The target is a DUF1488 domain-containing protein from Pseudomonadota.

Target sequence: MTNQTKTPLPPGADVGRRVVCAAVVLINGNGNDVMFTGARHFDGAMLRIIRLNPAIEQAFEDGISRNKQGFIDQRGVFMTRTEAWKVAQAAGQILRRCGGDDANGGTLYSENLY

Starting minibinder, the first reference: LRELRERVEAVASGKMSLDEAARQLRIAIEILADPKGSAEFMRELLRMATAQVAFLNSSDPKKKRESIEKQVEIARKLLDMLD

Modelled complex:
Amino acid sequence: MTNQTKTPLPPGADVGRRVVCAAVVLINGNGNDVMFTGARHFDGAMLRIIRLNPAIEQAFEDGISRNKQGFIDQRGVFMTRTEAWKVAQAAGQILRRCGGDDANGGTLYSENLY
Amino acid sequence: LRELRERVEAVASGKMSLDEAARQLRIAIEILADPKGSAEFMRELLRMATAQVAFLNSSDPKKKRESIEKQVEIARKLLDMLD
């Protein structure tokens, strides 16, 4: 039962859903939502993308109340922090606790994963 | 909101290592970024994130400390905007 073994899964085995990385979705009113990914929310990778495109930076600032923070799974499907908590917990990915992660029955932060 | 301000002030007290301070401020920015703010709020949040990247990119303890101090200043401003 432990996920600490180094034995590889057999071919064809389903690994179940896993949290892959942090994501921020920029929701604009024109239906052109944009998703940024990175190891942590607002890390260097995300900032480089936001700042290389002035139109995106402006839209990000204008849309703060509609933007979403969360994560993606291995299929690129967006999850909110509370959805991601459940996925990470089931996959054994929560390595440390941090303040605020118990809100709403579990709220995942990048600091829980790394 | 009170717990978040306490987190920021604990960093400001200078009683923790630079690495732990950075960790606490990474948690704080994710909490602060929950969408409730104005365009000004987001500009300040991006300034805080920039300081966090500067922390990671420096090996100089003086520059790391300056980054932490900058992040605390910005975090306080962000918290004040939410009041």
């Amino acid at each position: 039962m432990t996920n600490q073994t180094k034995t590889p899964l057999p071919p064809g085995a389903d690994v179940g859903r896993r949290v892959v990385c942090a994501a921020v979705v920029l929701i604009n009113g024109n239906g052109n939502d944009v998703m940024f990914t990175g190891a942590r929310h607002f890390d260097g990778a995300m900032l480089r993308i936001i700042r290389l495109n002035p139109a995106i930076e402006q839209a990000f600032e204008d849309g703060i109340s509609r933007n979403k923070q969360g994560f993606i799974d291995q299929r690129g499907v967006f999850m909110t922090r509370t959805e991601a908590w459940k996925v990470a917990q089931a996959a054994g990915q929560i390595l440390r606790r941090c303040g605020g992660d118990d809100a709403n029955g579990g709220t995942l932060y990048s600091e829980n994963l790394y | 909101l009170r717990e978040l301000r306490e987190r920021v002030e604990a960093v400001a007290s200078g009683k923790m290592s630079l690495d732990e301070a950075a960790r606490q401020l990474r948690i704080a920015i994710e909490i602060l970024a929950d969408p409730k703010g104005s365009a000004e709020f987001m500009r300040e949040l991006l300034r805080m994130a920039t300081a966090q990247v500067a922390f990671l990119n420096s090996s100089d303890p003086k520059k790391k400390r300056e980054s932490i101090e900058k992040q605390v200043e910005i975090a306080r401003k962000l918290l004040d905007m939410l009041d």

All structures and binding effects here come from computer models, not measurements.

## Mutant 1

What happens on changing binder leucine 46 to lysine? Predicted affinity falls, and the reference stands. Leu46, on helix 3, only grazes target Leu47, Arg51, Glu57 and their neighbors. The mutant cannot be placed reliably, so the cause is unclear.

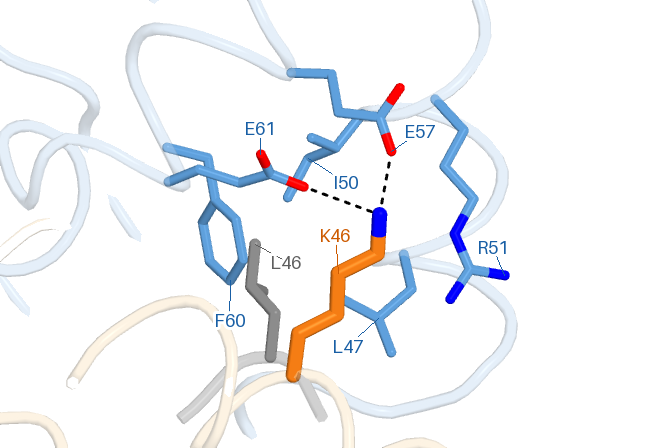
Leucine 46 to lysine, with the old side chain gray, the new one orange, and target residues including Leu47, Arg51 and Glu57 blue. Here and below, any dashes link polar atoms that lie close in one sampled model; the discussion ignores those that don't recur across predictions.

## Mutant 2

How about glutamate 30 to arginine with aspartate 34 to serine, on helix 2? Predicted affinity is far lower, and both are dropped. Glu30 had a salt bridge to target Arg81 and hydrogen bonds to target His41 and Ser110, while Asp34 made little contact. Arginine might repel target Arg81, but no dependable pose emerges to check.

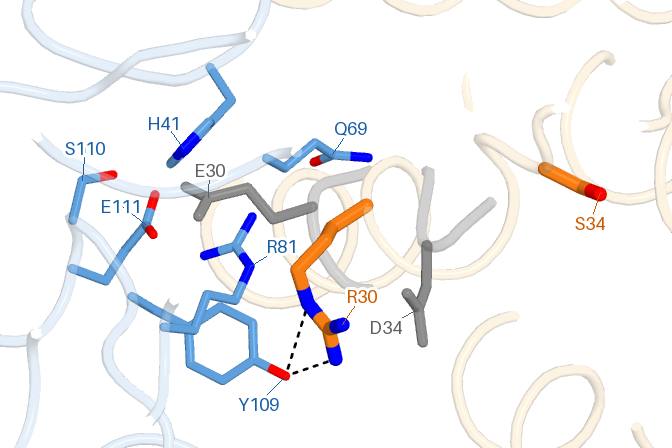
Glutamate 30 to arginine and aspartate 34 to serine, near target His41, Arg81 and Ser110.

## Mutant 3

What comes of lysine 36 to isoleucine, methionine 42 to tryptophan and leucine 45 to phenylalanine? Predicted affinity rises, making this the reference.

In the binder's loop, Lys36 had no stable partner, whereas Ile36 rests against target Phe42 and Ile64. On helix 3, Trp42 reaches that same pair while keeping methionine's contacts with target Phe60 and Glu61. Phe45, like the leucine before it, meets target Phe42. Together they probably bury this hydrophobic patch more fully.

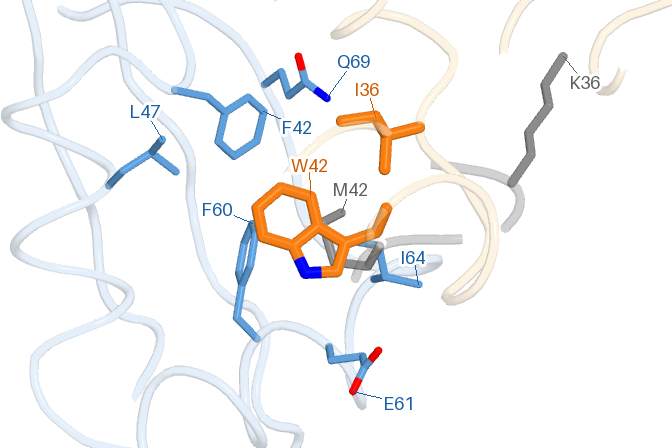
Methionine 42 to tryptophan and lysine 36 to isoleucine, with target Phe42, Phe60 and Ile64.

## Mutant 4

What if two are reversed, isoleucine 36 to lysine and tryptophan 42 to methionine? This is predicted to destabilize the complex, so Ile36 and Trp42 stay. Methionine reaches the same target residues as tryptophan here, but Lys36 loses target Phe42 and only brushes target Ile64. Binder Phe45 alone apparently cannot supply the whole earlier gain.

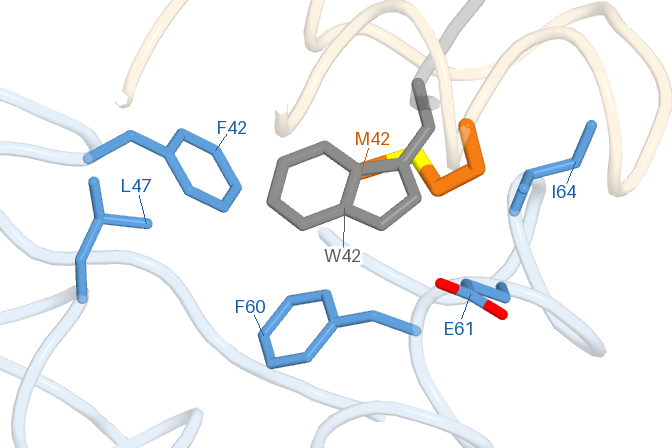
Tryptophan 42 to methionine, among target Phe42, Phe60, Glu61 and Ile64.

## Mutant 5

How does leucine 46 to lysine fare alongside valine 53 to aspartate? Predicted affinity is higher, and both join the reference.

Lys46 trades leucine's packing against target Leu47 and Arg51 for a salt bridge to target Glu57, though Arg51's like charge stays close. Further along helix 3, Val53 hardly reached target Gly44, while Asp53 pairs with target Arg48. Charge matching plausibly helps. Since Lys46 alone hurt the starting design, its value seems to depend on context.

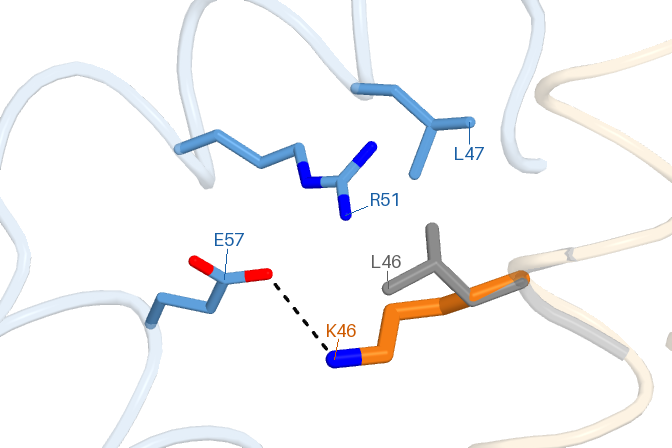
Leucine 46 to lysine, beside target Leu47, Arg51 and Glu57.

## Mutant 6

What about isoleucine 27 to arginine, alanine 33 to threonine and glycine 37 to threonine? Predicted affinity falls sharply, and none is kept. Arg27 still meets target Glu111, and Thr33 adds a hydrogen bond to target Gln69. However, binder Asp34 loses its packing with target Tyr109, and binder Arg43 its salt bridge to target Glu61. Replacing the flexible Gly37 may also strain the loop.

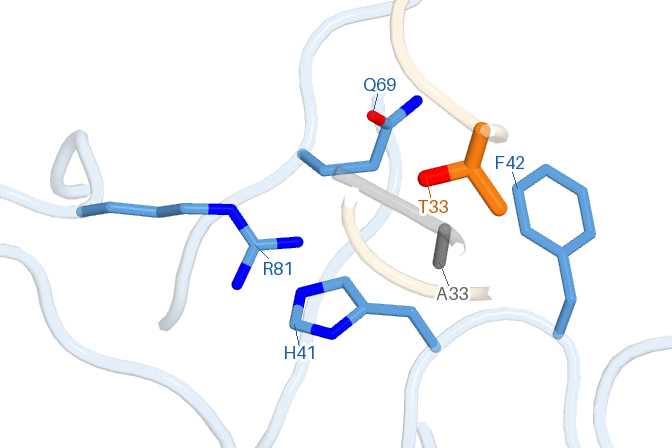
Alanine 33 to threonine, near target Phe42 and Gln69.

## Mutant 7

What follows from tryptophan 42 to leucine plus phenylalanine 45 to isoleucine? The pair is predicted to destabilize the complex greatly and is discarded. Both rings lay against target Phe42. Smaller aliphatic side chains may underfill that patch, though the mutant yields no trustworthy pose.

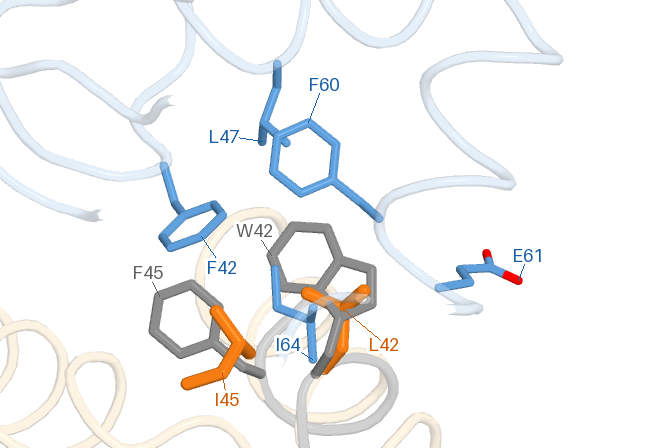
Tryptophan 42 to leucine and phenylalanine 45 to isoleucine, with target Phe42, Phe60 and Ile64.

## Mutant 8

What does isoleucine 36 to alanine do alone? Predicted affinity is much lower, so Ile36 remains. Alanine loses the contacts with target Phe42 and Ile64, and binder Asp34 stops packing against target Tyr109. The loop seems to need a hydrophobic side chain with enough reach.

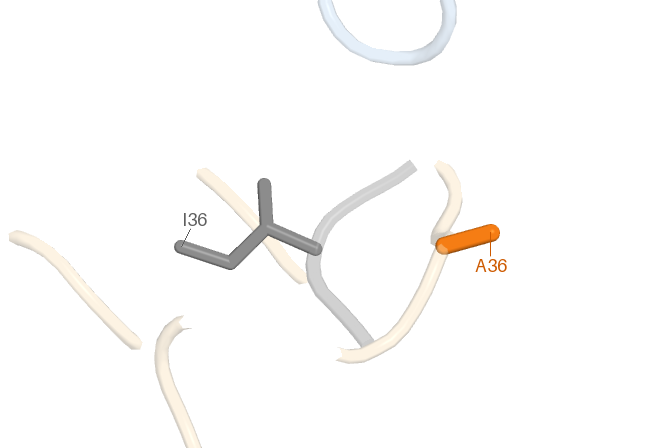
Isoleucine 36 to alanine, with the old binder overlaid on the new pose.

## Mutant 9

And glutamate 73 to proline, on helix 4? Predicted affinity rises, and Pro73 enters the reference. Neither residue has a lasting contact with the target, so the interface offers no explanation. Proline usually disrupts helices, which makes this result hard to generalize.

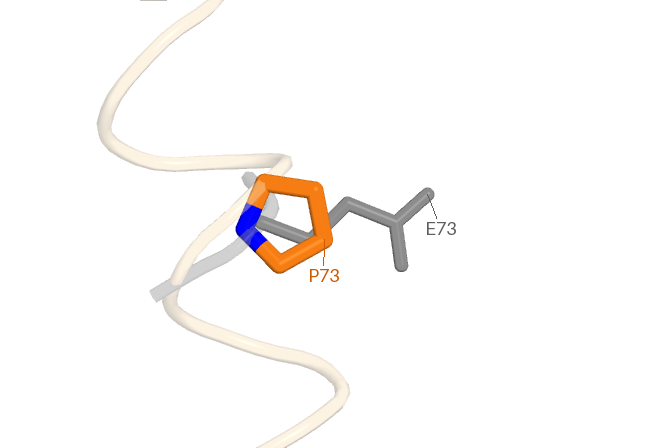
Glutamate 73 to proline, with no target residue nearby.

## Mutant 10

Do alanine 54 to glutamate and lysine 70 to glutamate matter? Predicted affinity is about the same, and the reference holds. These positions, on helices 3 and 4, engage the target neither before nor after. Binder Glu30 switches from target Ser110 to target Arg40 and Glu111, with no evident net benefit.

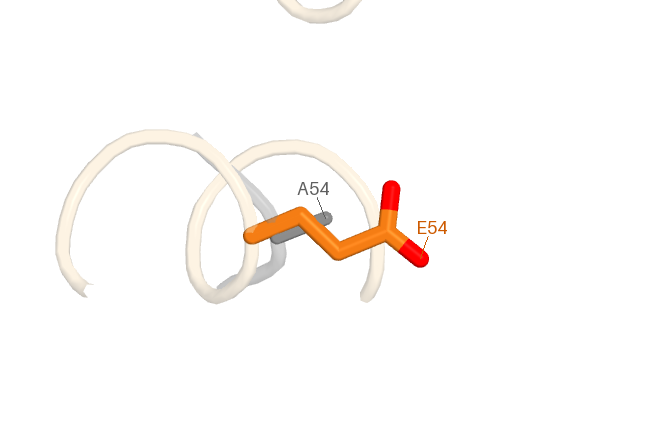
Alanine 54 to glutamate, with no target residue close enough to show.

## Mutant 11

What is the effect of glutamate 30 to aspartate with lysine 46 to leucine? Predicted affinity is lower, and neither is adopted. Asp30 touches target Tyr109 instead of hydrogen-bonding to target Ser110, and Leu46 meets target Leu47 but cannot pair with target Glu57. Binder Asp34 also loses contacts with target Arg81 and Tyr109. Any of these losses could contribute.

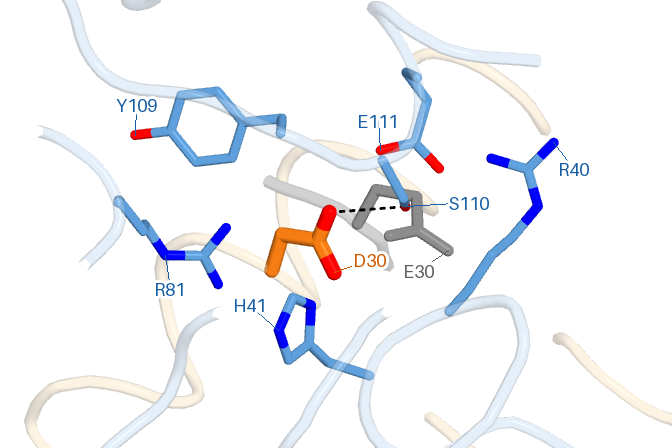
Glutamate 30 to aspartate, near target Arg81, Tyr109 and Ser110.

## Mutant 12

How does the loop take proline 35 to lysine? Predicted affinity falls steeply, so proline stays. Neither side chain holds onto the target, and the contacts explain little. Proline's rigidity may shape the loop between binder Asp34 and Ile36.

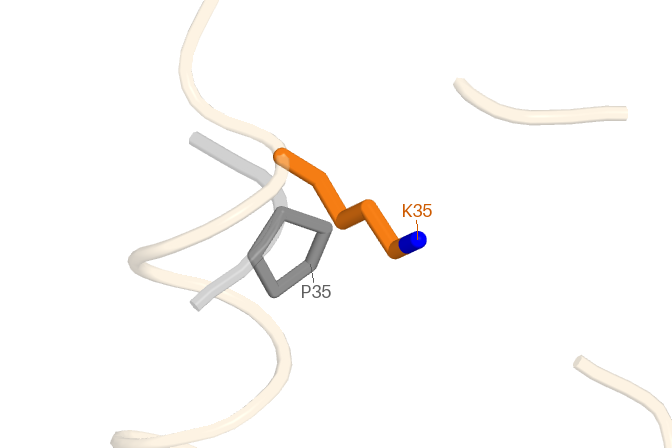
Proline 35 to lysine, with no target residue in range.

## Mutant 13

What about tryptophan 42 to lysine and aspartate 53 to asparagine? They are predicted to destabilize the complex strongly and are set aside. Of tryptophan's partners, Lys42 keeps only target Phe60. Neutral Asn53 hydrogen-bonds to the target backbone at Phe42 and Gly44 but gives up the salt bridge to target Arg48. The binder shifts, probably reflecting the loss of hydrophobic cover, charge pairing or both.

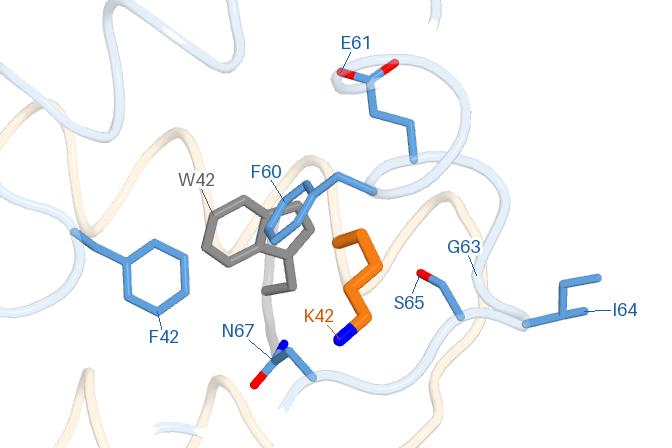
Tryptophan 42 to lysine, among target Phe42, Phe60, Glu61 and Ile64.

## Mutant 14

Where do tryptophan 42 to phenylalanine, arginine 43 to alanine and asparagine 57 to tryptophan lead? Predicted affinity is far lower, leaving the reference unchanged. The smaller ring at 42 misses target Phe60, and Ala43 forfeits the salt bridge to target Glu61. Trp57, like asparagine, merely skims target Arg48 and seems to offer little in return.

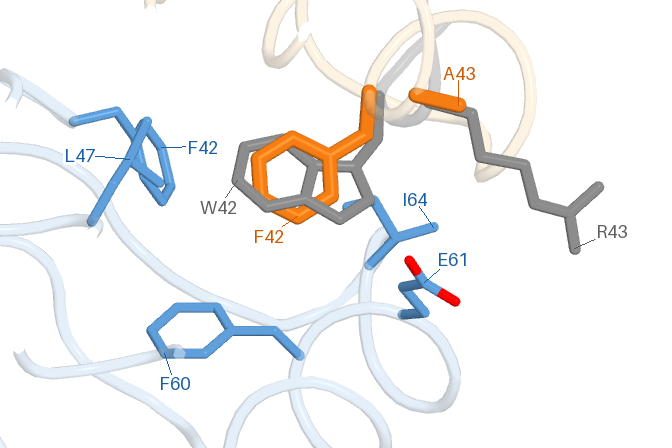
Tryptophan 42 to phenylalanine and arginine 43 to alanine, near target Phe60 and Glu61.

## Mutant 15

What if glutamate 30 to aspartate and lysine 46 to leucine return with aspartate 34 to alanine? Predicted affinity is essentially unchanged, and the reference is retained.

Ala34 still touches target Tyr109 but loses aspartate's polar bonds, and Leu46 swaps a salt bridge for packing against target Leu47 and Arg51. Asp30 now pairs with target Arg40, which may compensate. Only Ala34 separates this from mutant 11, so it appears helpful in this setting.

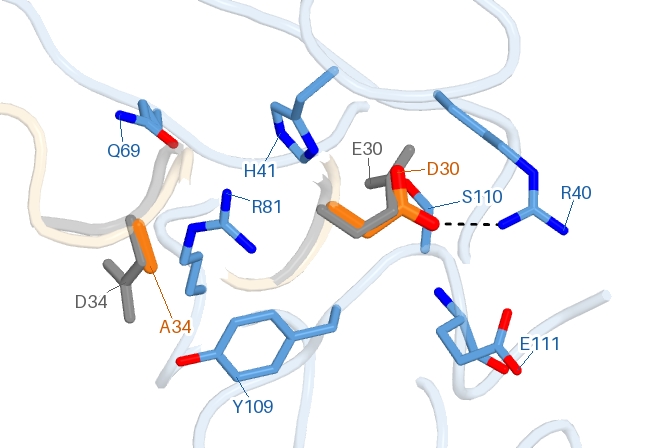
Glutamate 30 to aspartate and aspartate 34 to alanine, with target Arg40, Arg81 and Tyr109.

## Mutant 16

How do serine 13 to threonine and glutamate 30 to valine fare? They are predicted to stabilize the complex and become part of the reference. Val30 exchanges a hydrogen bond with target Ser110 for packing against target Tyr109, perhaps avoiding the cost of burying a charge. Position 13, on helix 1, stays off the interface, so valine is the likelier contributor, though it is not tested alone.

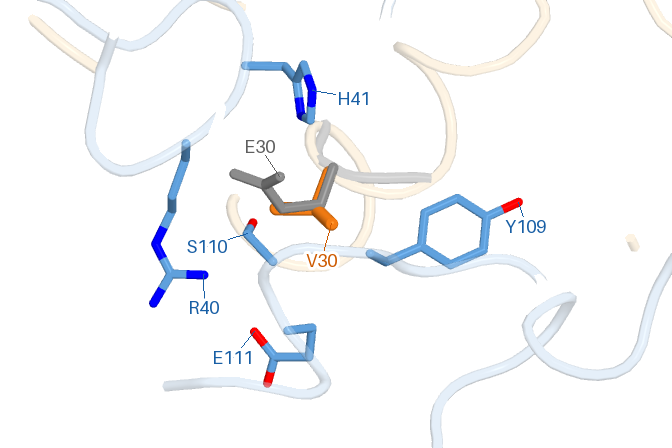
Glutamate 30 to valine, beside target Tyr109 and Ser110.

## Mutant 17

What does aspartate 34 to alanine do by itself? Predicted affinity falls, and Asp34 is kept. Its salt bridge to target Arg81 and hydrogen bond to target Tyr109 give way to a glancing contact with target Gln69. Unlike Asp30 in mutant 15, binder Val30 cannot offer a replacement salt bridge, which may explain the difference.

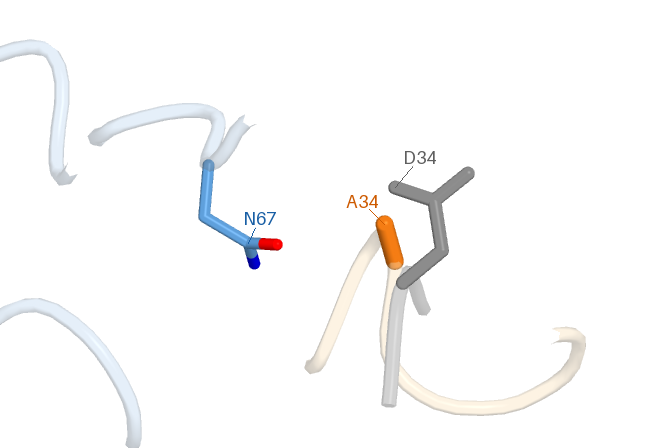
Aspartate 34 to alanine near target Asn67, with the old binder overlaid on the new pose.

## Mutant 18

And valine 30 to tryptophan? Predicted affinity is much lower, so valine stays. Trp30 contacts target His41, Phe42 and Gln69 in place of Tyr109, but the binder moves and its Asp34 separates from target Arg81. The ring is probably too bulky for the original fit.

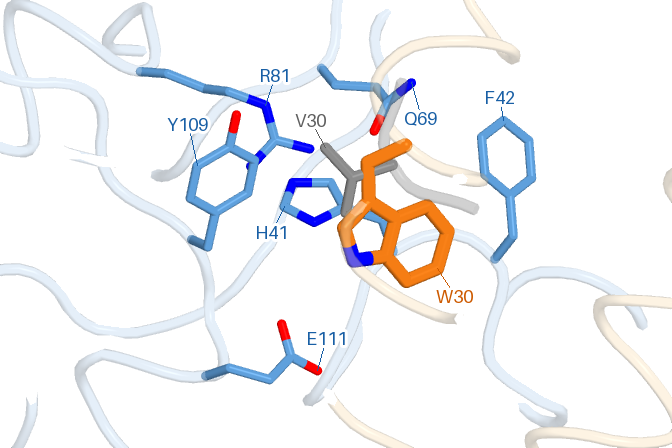
Valine 30 to tryptophan near target His41, Phe42 and Gln69, with the old binder overlaid on the new pose.

## Mutant 19

What results from aspartate 34 to phenylalanine, isoleucine 36 to threonine and asparagine 57 to serine? Predicted affinity falls a long way, and all are rejected. Phe34 leaves target Arg81 and Tyr109 for target Ile64, Thr36 loses isoleucine's hydrophobic contacts, and Ser57 finds no partner. In the shifted pose, binder Trp42 also parts from target Phe42, suggesting that neighboring anchors fail together.

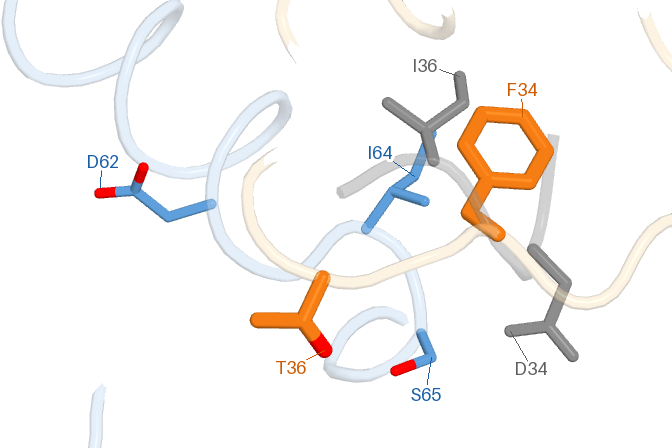
Aspartate 34 to phenylalanine and isoleucine 36 to threonine near target Asp62 and Ile64, with the old binder overlaid on the new pose.

## What the target wants

The best design is mutant 16, with a confidently modelled interface and far higher predicted affinity than the start. It carries Thr13, Val30, Ile36, Trp42, Phe45, Lys46, Asp53 and Pro73.

Final sequence: LRELRERVEAVATGKMSLDEAARQLRIAIVILADPIGSAEFWREFKRMATAQDAFLNSSDPKKKRESIEKQVPIARKLLDMLD

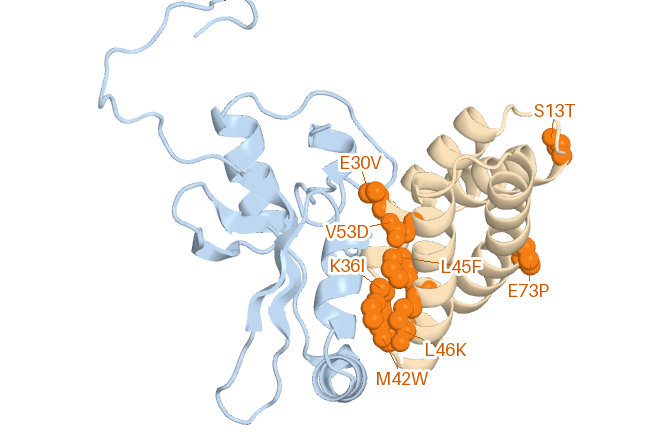
The final complex, with the target pale blue, the binder pale orange and the substituted side chains as orange spheres.

The predictions favor a hydrophobic center, with binder Ile36 and the aromatic Trp42 and Phe45 covering the patch formed by target Phe42, Phe60 and Ile64. Around it, the favored design matches charges: binder Asp34 with target Arg81, Arg43 with target Glu61, Lys46 with target Glu57, Asp53 with target Arg48, and the unvaried Arg26 with target Glu111. Compact valine suits binder position 30, against target Tyr109.

The models argue against smaller or polar side chains at binder positions 36 and 42, bulky ones at 30, and lysine in place of Pro35. The charges at 34 and 46 appear to depend on the surrounding sequence and are best judged with it.